# Minibinder variants against a Rathayibacter gyrase/topoisomerase IV subunit A-like protein

The target is a DNA gyrase/topoisomerase IV subunit A-like protein from an unclassified Rathayibacter.

Target sequence: MNDDEERHNLVALTEILNGYIRAIENPEKLFQVCANVSGGRDDERAAVAAAFEVSDVVANAILDLQVRRFTPRSIEQMRNELADYNRRLAELNRP

Starting minibinder: SPPTYRVFVYSPDGKIEAKYEQYEEGDNIVVKIYIKHEDRTITIPVVIPKENPLDYDYYVKEDGSDEYIPGTDQEDVEVFVKGEDVLVIIND

All structures and outcomes here are computed predictions, not laboratory measurements.

## Trial 1: Asp55Asn + Glu78Pro

According to the structural model, Asp55Asn + Glu78Pro greatly decreases binding. In the starting binder, Asp55 forms salt bridges with target Arg41 and Arg45, while Glu78 pairs with target Arg69 and hydrogen-bonds to Tyr20. The variant cannot be placed reliably. Both charges are gone, and proline generally suits strands poorly, so either mutation could be responsible.

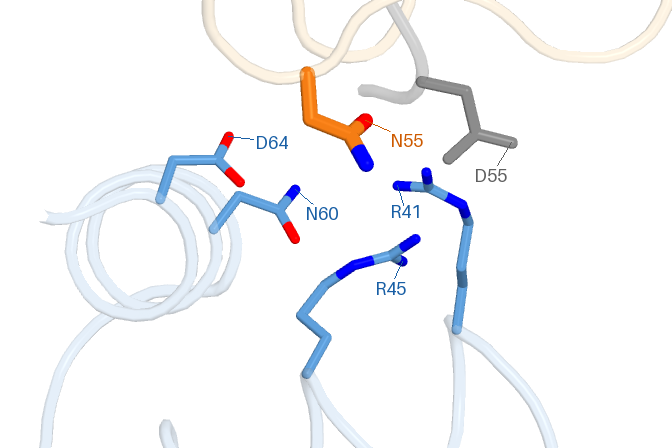
Asp55Asn near target Arg41 and Arg45, with the old side chain gray, the new one orange and target residues blue. Throughout, dashed lines are the polar contacts of just the one model drawn; the text follows the consensus of the predictions, so the two can differ.

## Trial 2: Asp55Ser + Glu78Arg

Introduced into the starting binder, Asp55Ser + Glu78Arg is a large setback for predicted binding. Binder Ser55 hydrogen-bonds to target Arg41 and Arg45 but cannot offset their charge. Binder Arg78 finds a salt bridge with target Glu81, yet sits near the positive Arg69. Poorer charge matching probably outweighs the contacts gained elsewhere.

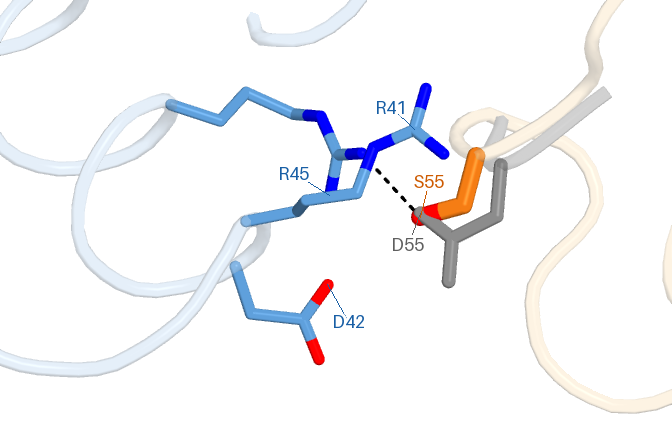
Asp55Ser with target Arg41, Asp42 and Arg45.

## Trial 3: Ile89Val

Let's talk about Ile89Val. It helps predicted binding, giving the best design so far. Either side chain at this strand position rests against target Leu13. Elsewhere, binder Tyr10, Ser11 and Lys15 gain contacts with target Asn9, Arg88 and Glu6, respectively, so the smaller valine may let the sheet settle more comfortably.

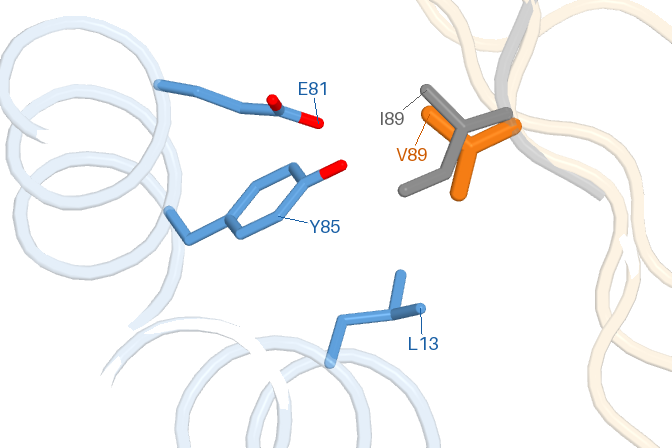
Ile89Val beside target Leu13, Glu81 and Tyr85.

## Trial 4: Glu75Asp + Glu78Pro

The model has Glu75Asp + Glu78Pro sharply reducing binding relative to the best design so far. Binder Glu75 normally reaches from a loop to pair with target Arg68, and binder Glu78 with the neighboring Arg69. No dependable complex emerges. Aspartate may fall short, while proline cannot form a salt bridge at all.

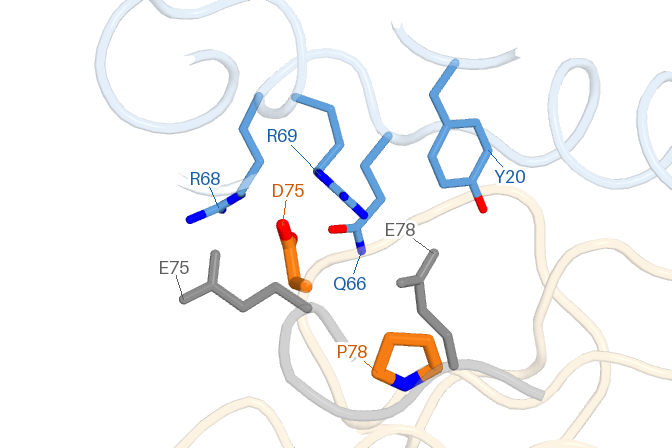
Glu75Asp + Glu78Pro overlaid on the earlier pose, with target Tyr20, Arg68 and Arg69.

## Trial 5: Asn52Phe + Leu54Ile

In this binder, Asn52Phe + Leu54Ile is a major blow to modelled binding. Beforehand, loop residue Asn52 hydrogen-bonds to target Asp42, and binder Leu54 nestles among target Arg45, Asp56 and Val57. Phenylalanine lacks the polar group, and isoleucine branches closer to the backbone. Either could disturb the loop, though the variant's placement is too uncertain to tell.

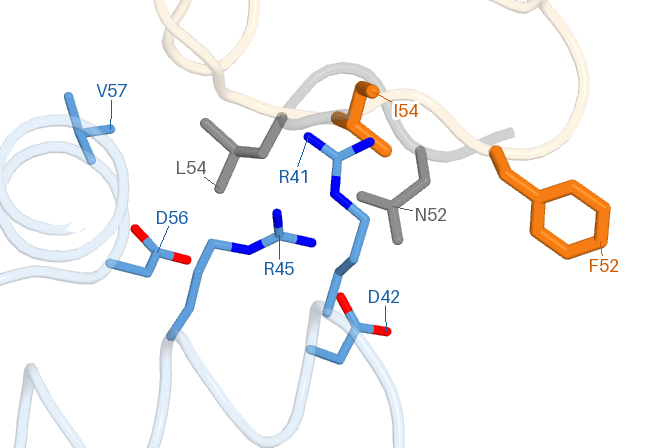
Asn52Phe + Leu54Ile overlaid on the earlier pose, with target Asp42, Arg45, Asp56 and Val57.

## Trial 6: Glu78Asp + Val89Phe

Consider Glu78Asp + Val89Phe. It hurts predicted binding. Binder Asp78 keeps the salt bridge to target Arg69 but loses the hydrogen bond to Tyr20, and binder Phe89 has no lasting contact with the target. The contacts of binder Ser11 and Lys15 with target Arg88 and Glu6 also disappear. Shorter reach, excess bulk or both may be responsible.

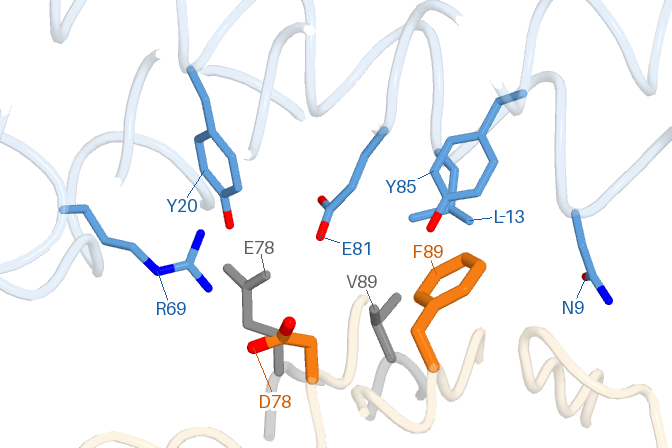
Glu78Asp + Val89Phe with target Leu13, Tyr20 and Arg69.

## Trial 7: Leu54Ile + Glu78Val

By the model's account, Leu54Ile + Glu78Val weakens binding severely. There is no trustworthy pose to inspect. Valine removes the binder carboxylate that engages target Tyr20 and Arg69, while isoleucine reshapes the side chain lying against target Val57. Their separate costs are unknown.

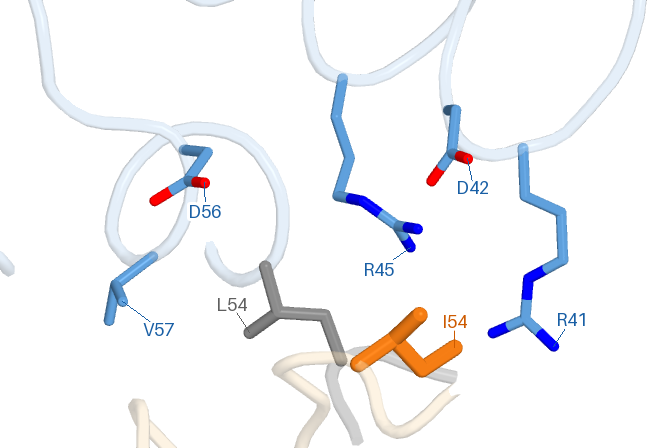
Leu54Ile overlaid on the earlier pose, near target Arg45, Asp56 and Val57.

## Trial 8: Asp13Glu + Leu54Ser

Added to the best design so far, Asp13Glu + Leu54Ser is a large setback for computed binding. Binder residue 13 only grazes target Arg88 in either form. Binder Ser54, however, gives up leucine's packing and merely brushes target Arg45 and Asn60. That lost nonpolar surface is the likelier cause, although this pair does not isolate it.

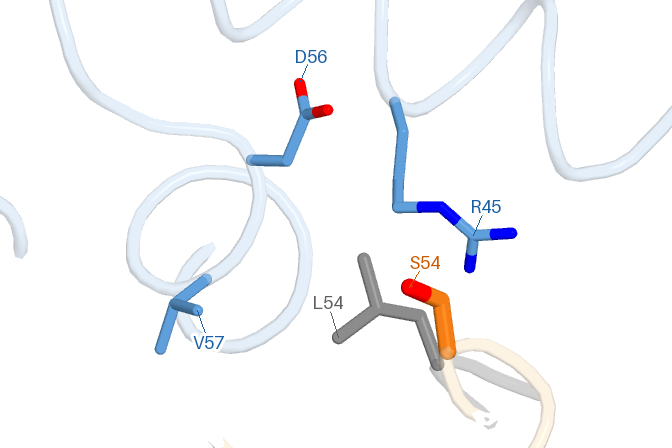
Leu54Ser with target Arg45, Asp56 and Val57.

## Trial 9: Lys15Arg + Asp85Arg

Now take Lys15Arg + Asp85Arg. It improves predicted binding, and both mutations carry forward. Binder Arg15 keeps the contact with target Met1 and the salt bridge to Glu6. Where binder Asp85 hardly reaches target Asn9, arginine hydrogen-bonds to it and lies against His8. Binder Tyr10 also gains a hydrogen bond to target Glu6. Fuller coverage of this helix plausibly explains the pair's gain.

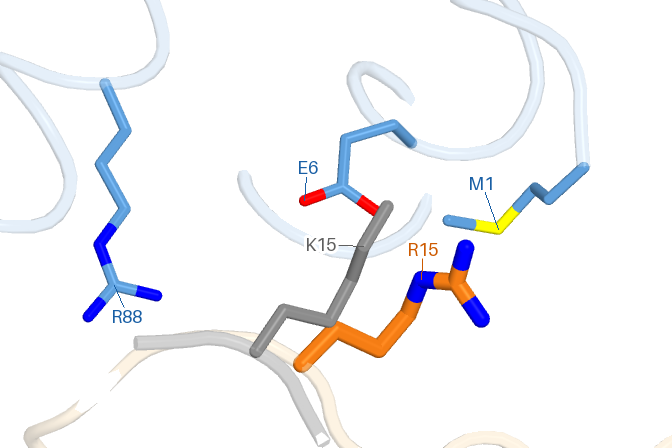
Lys15Arg with target Met1, Glu6 and Arg88.

## Trial 10: Asp55Thr + Phe80Ile

According to the model, Asp55Thr + Phe80Ile greatly decreases binding. Binder Phe80 projects from a strand onto a hydrophobic patch of target Leu13, Ile16, Tyr20 and Ala61. Isoleucine may cover it less well, and threonine removes the charge facing target Arg41 and Arg45. Without a reliable structure for the variant, both explanations remain inferences.

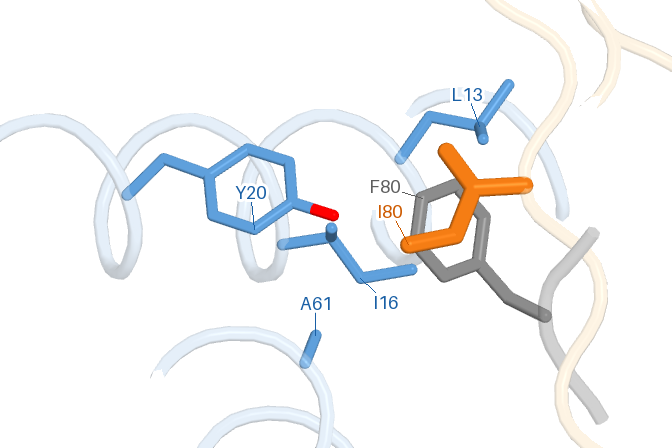
Phe80Ile among target Leu13, Ile16, Tyr20 and Ala61.

## Trial 11: Asp73Leu + Val89Leu

Introduced together, Asp73Leu + Val89Leu is a step back for predicted binding. Binder loop residue 73 still only skims target Gln66, and binder Leu89 meets target Leu13 as valine does. The contacts do not explain the decline.

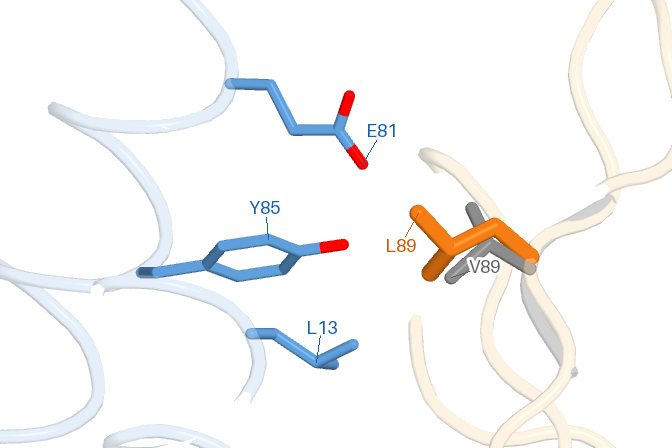
Val89Leu beside target Leu13, Glu81 and Tyr85.

## Trial 12: Arg85Tyr + Leu87Val

Let's look at Arg85Tyr + Leu87Val. It badly hurts modelled binding. These residues share a binder strand, with Arg85 engaging target His8 and Asn9, and Leu87 covering target Asn9 and Leu13. The model finds no convincing arrangement afterward. Valine may be too short, and tyrosine may not reproduce arginine's flexible polar reach.

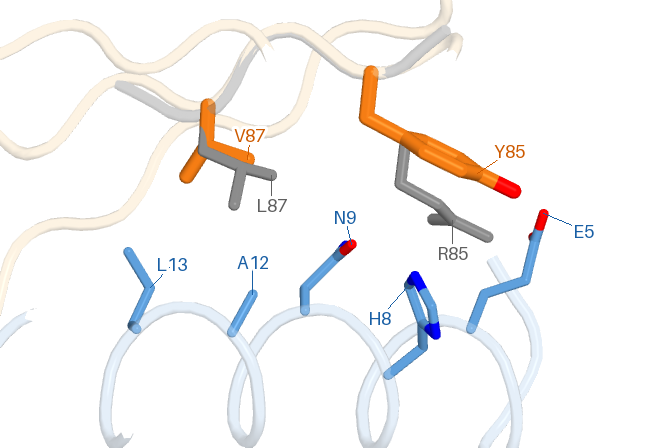
Arg85Tyr + Leu87Val overlaid on the earlier pose, with target His8, Asn9 and Leu13.

## Trial 13: Leu54Lys

The model predicts that Leu54Lys strongly reduces binding. The lysine still lies along target Arg45 and even forms a salt bridge with Asp56. But packing against target Asp56 and Val57 is lost, as are backbone hydrogen bonds to Arg45 and Asn60. This single mutation suggests that leucine's fit is worth more here than an added charge pair.

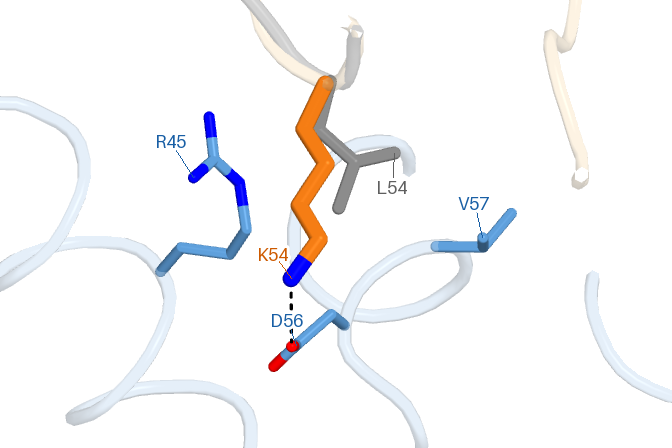
Leu54Lys with target Arg45, Asp56 and Val57.

## Trial 14: Ser11Thr + Lys82Ile

In this binder, Ser11Thr + Lys82Ile is an improvement for predicted binding, and both mutations are kept. Binder Thr11 preserves the backbone hydrogen bond to target Arg88. Binder Ile82 stays against target Val57 while giving up lysine's contact with Ala12 and salt bridge to Glu15. A nonpolar, strand-favoring residue may suit this spot, but threonine could also contribute.

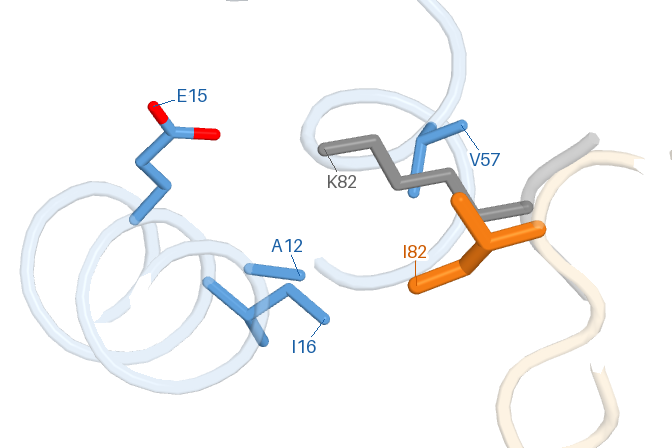
Lys82Ile near target Ala12, Glu15, Ile16 and Val57.

## Trial 15: Gln74Ala

Turn to Gln74Ala. It makes little difference to predicted binding and is not retained. In the best design so far, this loop residue only brushes target Gln66, and alanine does likewise, so the glutamine side chain appears dispensable.

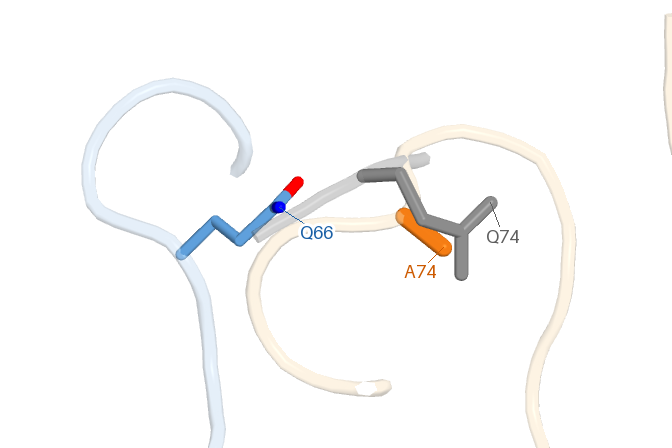
Gln74Ala beside target Gln66.

## Trial 16: Asp13Ser

According to the model, Asp13Ser leaves binding essentially unaffected. Binder Asp13 has only a marginal contact with target Arg88, and serine has no persistent partner. The aspartate stays, though its charge seems to add little.

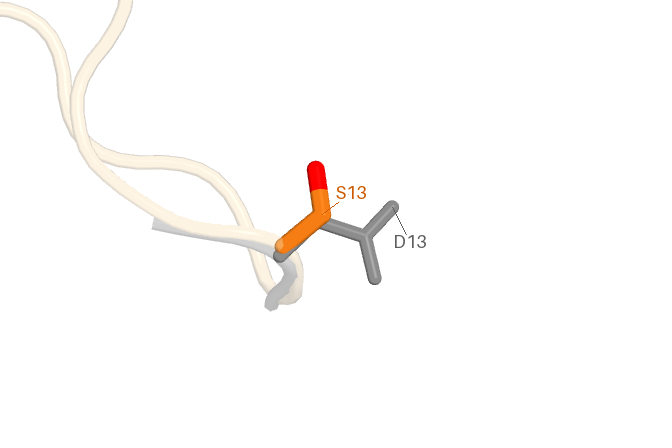
Asp13Ser, with no target residue close enough to draw.

## Trial 17: Pro12Tyr

Introduced into this binder, Pro12Tyr is roughly neutral for computed binding and is not adopted. This loop position hydrogen-bonds to target Arg88 through its backbone both before and after, which probably explains why such different side chains are tolerated.

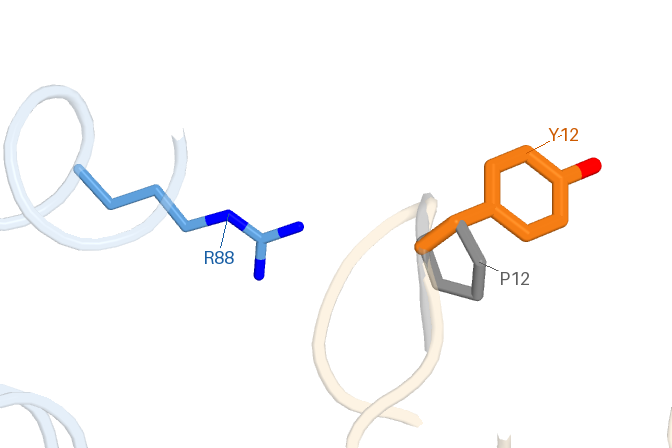
Pro12Tyr beside target Arg88.

## Trial 18: Arg6Phe + Arg85Lys

Let's talk about Arg6Phe + Arg85Lys. It hardly changes predicted binding, so both arginines stay. Binder Phe6 loses the salt bridge to target Glu5, but binder Lys85 picks up that partner while still hydrogen-bonding to target Asn9. Binder Phe8 also gains contact with target Glu5. Losses and gains may simply cancel.

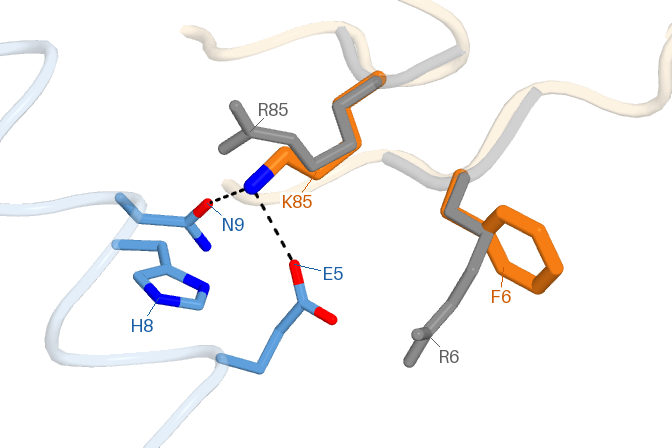
Arg6Phe + Arg85Lys with target Glu5, His8 and Asn9.

## Trial 19: Glu75Arg

In the model, Glu75Arg leaves binding about the same, and it is not carried forward. The salt bridge to target Arg68 gives way to neighboring positive charges, but the new arginine lies against target Gln66 and Arg68. That packing may compensate, or this loop's salt bridge may matter little.

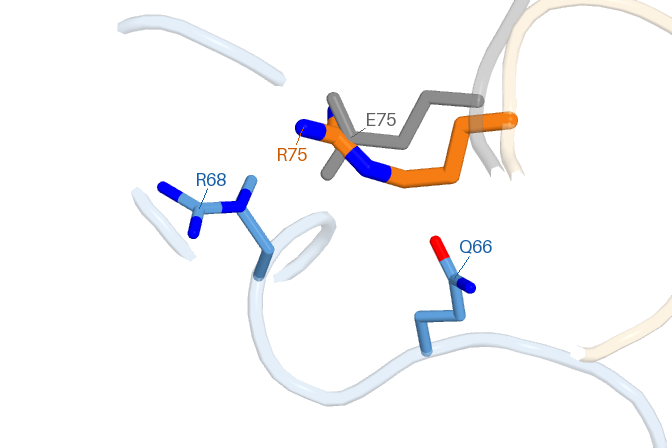
Glu75Arg with target Gln66 and Arg68.

## The best design and what this target wants

The best design overall comes from trial 14 and carries Ser11Thr + Lys15Arg + Lys82Ile + Asp85Arg + Ile89Val. Its predicted binding is far better than the starting binder's, and its interface is modelled with confidence.

Final sequence: SPPTYRVFVYTPDGRIEAKYEQYEEGDNIVVKIYIKHEDRTITIPVVIPKENPLDYDYYVKEDGSDEYIPGTDQEDVEVFVIGERVLVVIND

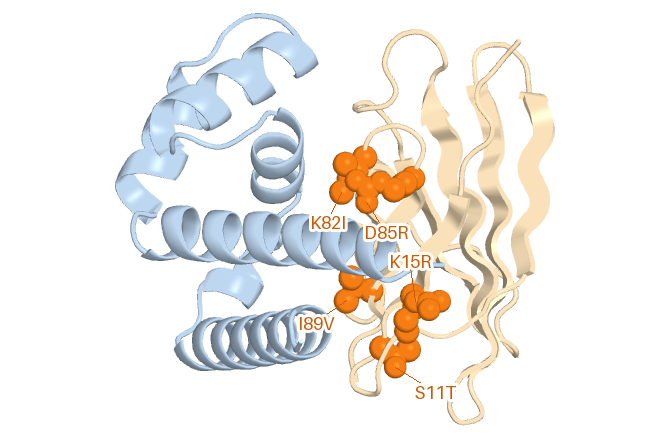
The whole final complex, with the target pale blue, the binder pale orange and side chains that differ from the start as orange spheres.

The predictions favor a nonpolar sheet face, made of binder Phe80, Ile82, Leu87 and Val89, against target Leu13, Ile16, Val57 and Ala61. Small size seems to suit binder position 89: valine beats isoleucine directly, while leucine and phenylalanine appear only in pairs that fare worse. In the binder loop facing target Arg45, Asp56 and Val57, they favor Leu54, since every variant replacing it falls far behind.

Around that core, they favor acidic binder residues facing the target's arginines: Asp55 for target Arg41 and Arg45, and Glu78 for target Arg69 and nearby Tyr20. Long, basic side chains at binder positions 15 and 85 suit the target stretch from Glu5 to Asn9, where binder Phe8 and Tyr10 also sit. These charge preferences, like those for the side chains at binder positions 80, 82 and 87, rest on paired mutations and are less certain individually.

Binder positions 12, 13, 74 and 75 each tolerate the single substitution tried. The changes to avoid, going by the predictions, are removing the acids at 55 and 78, trading Leu54's packing for a polar side chain, trimming Phe80 or Leu87, and enlarging Val89.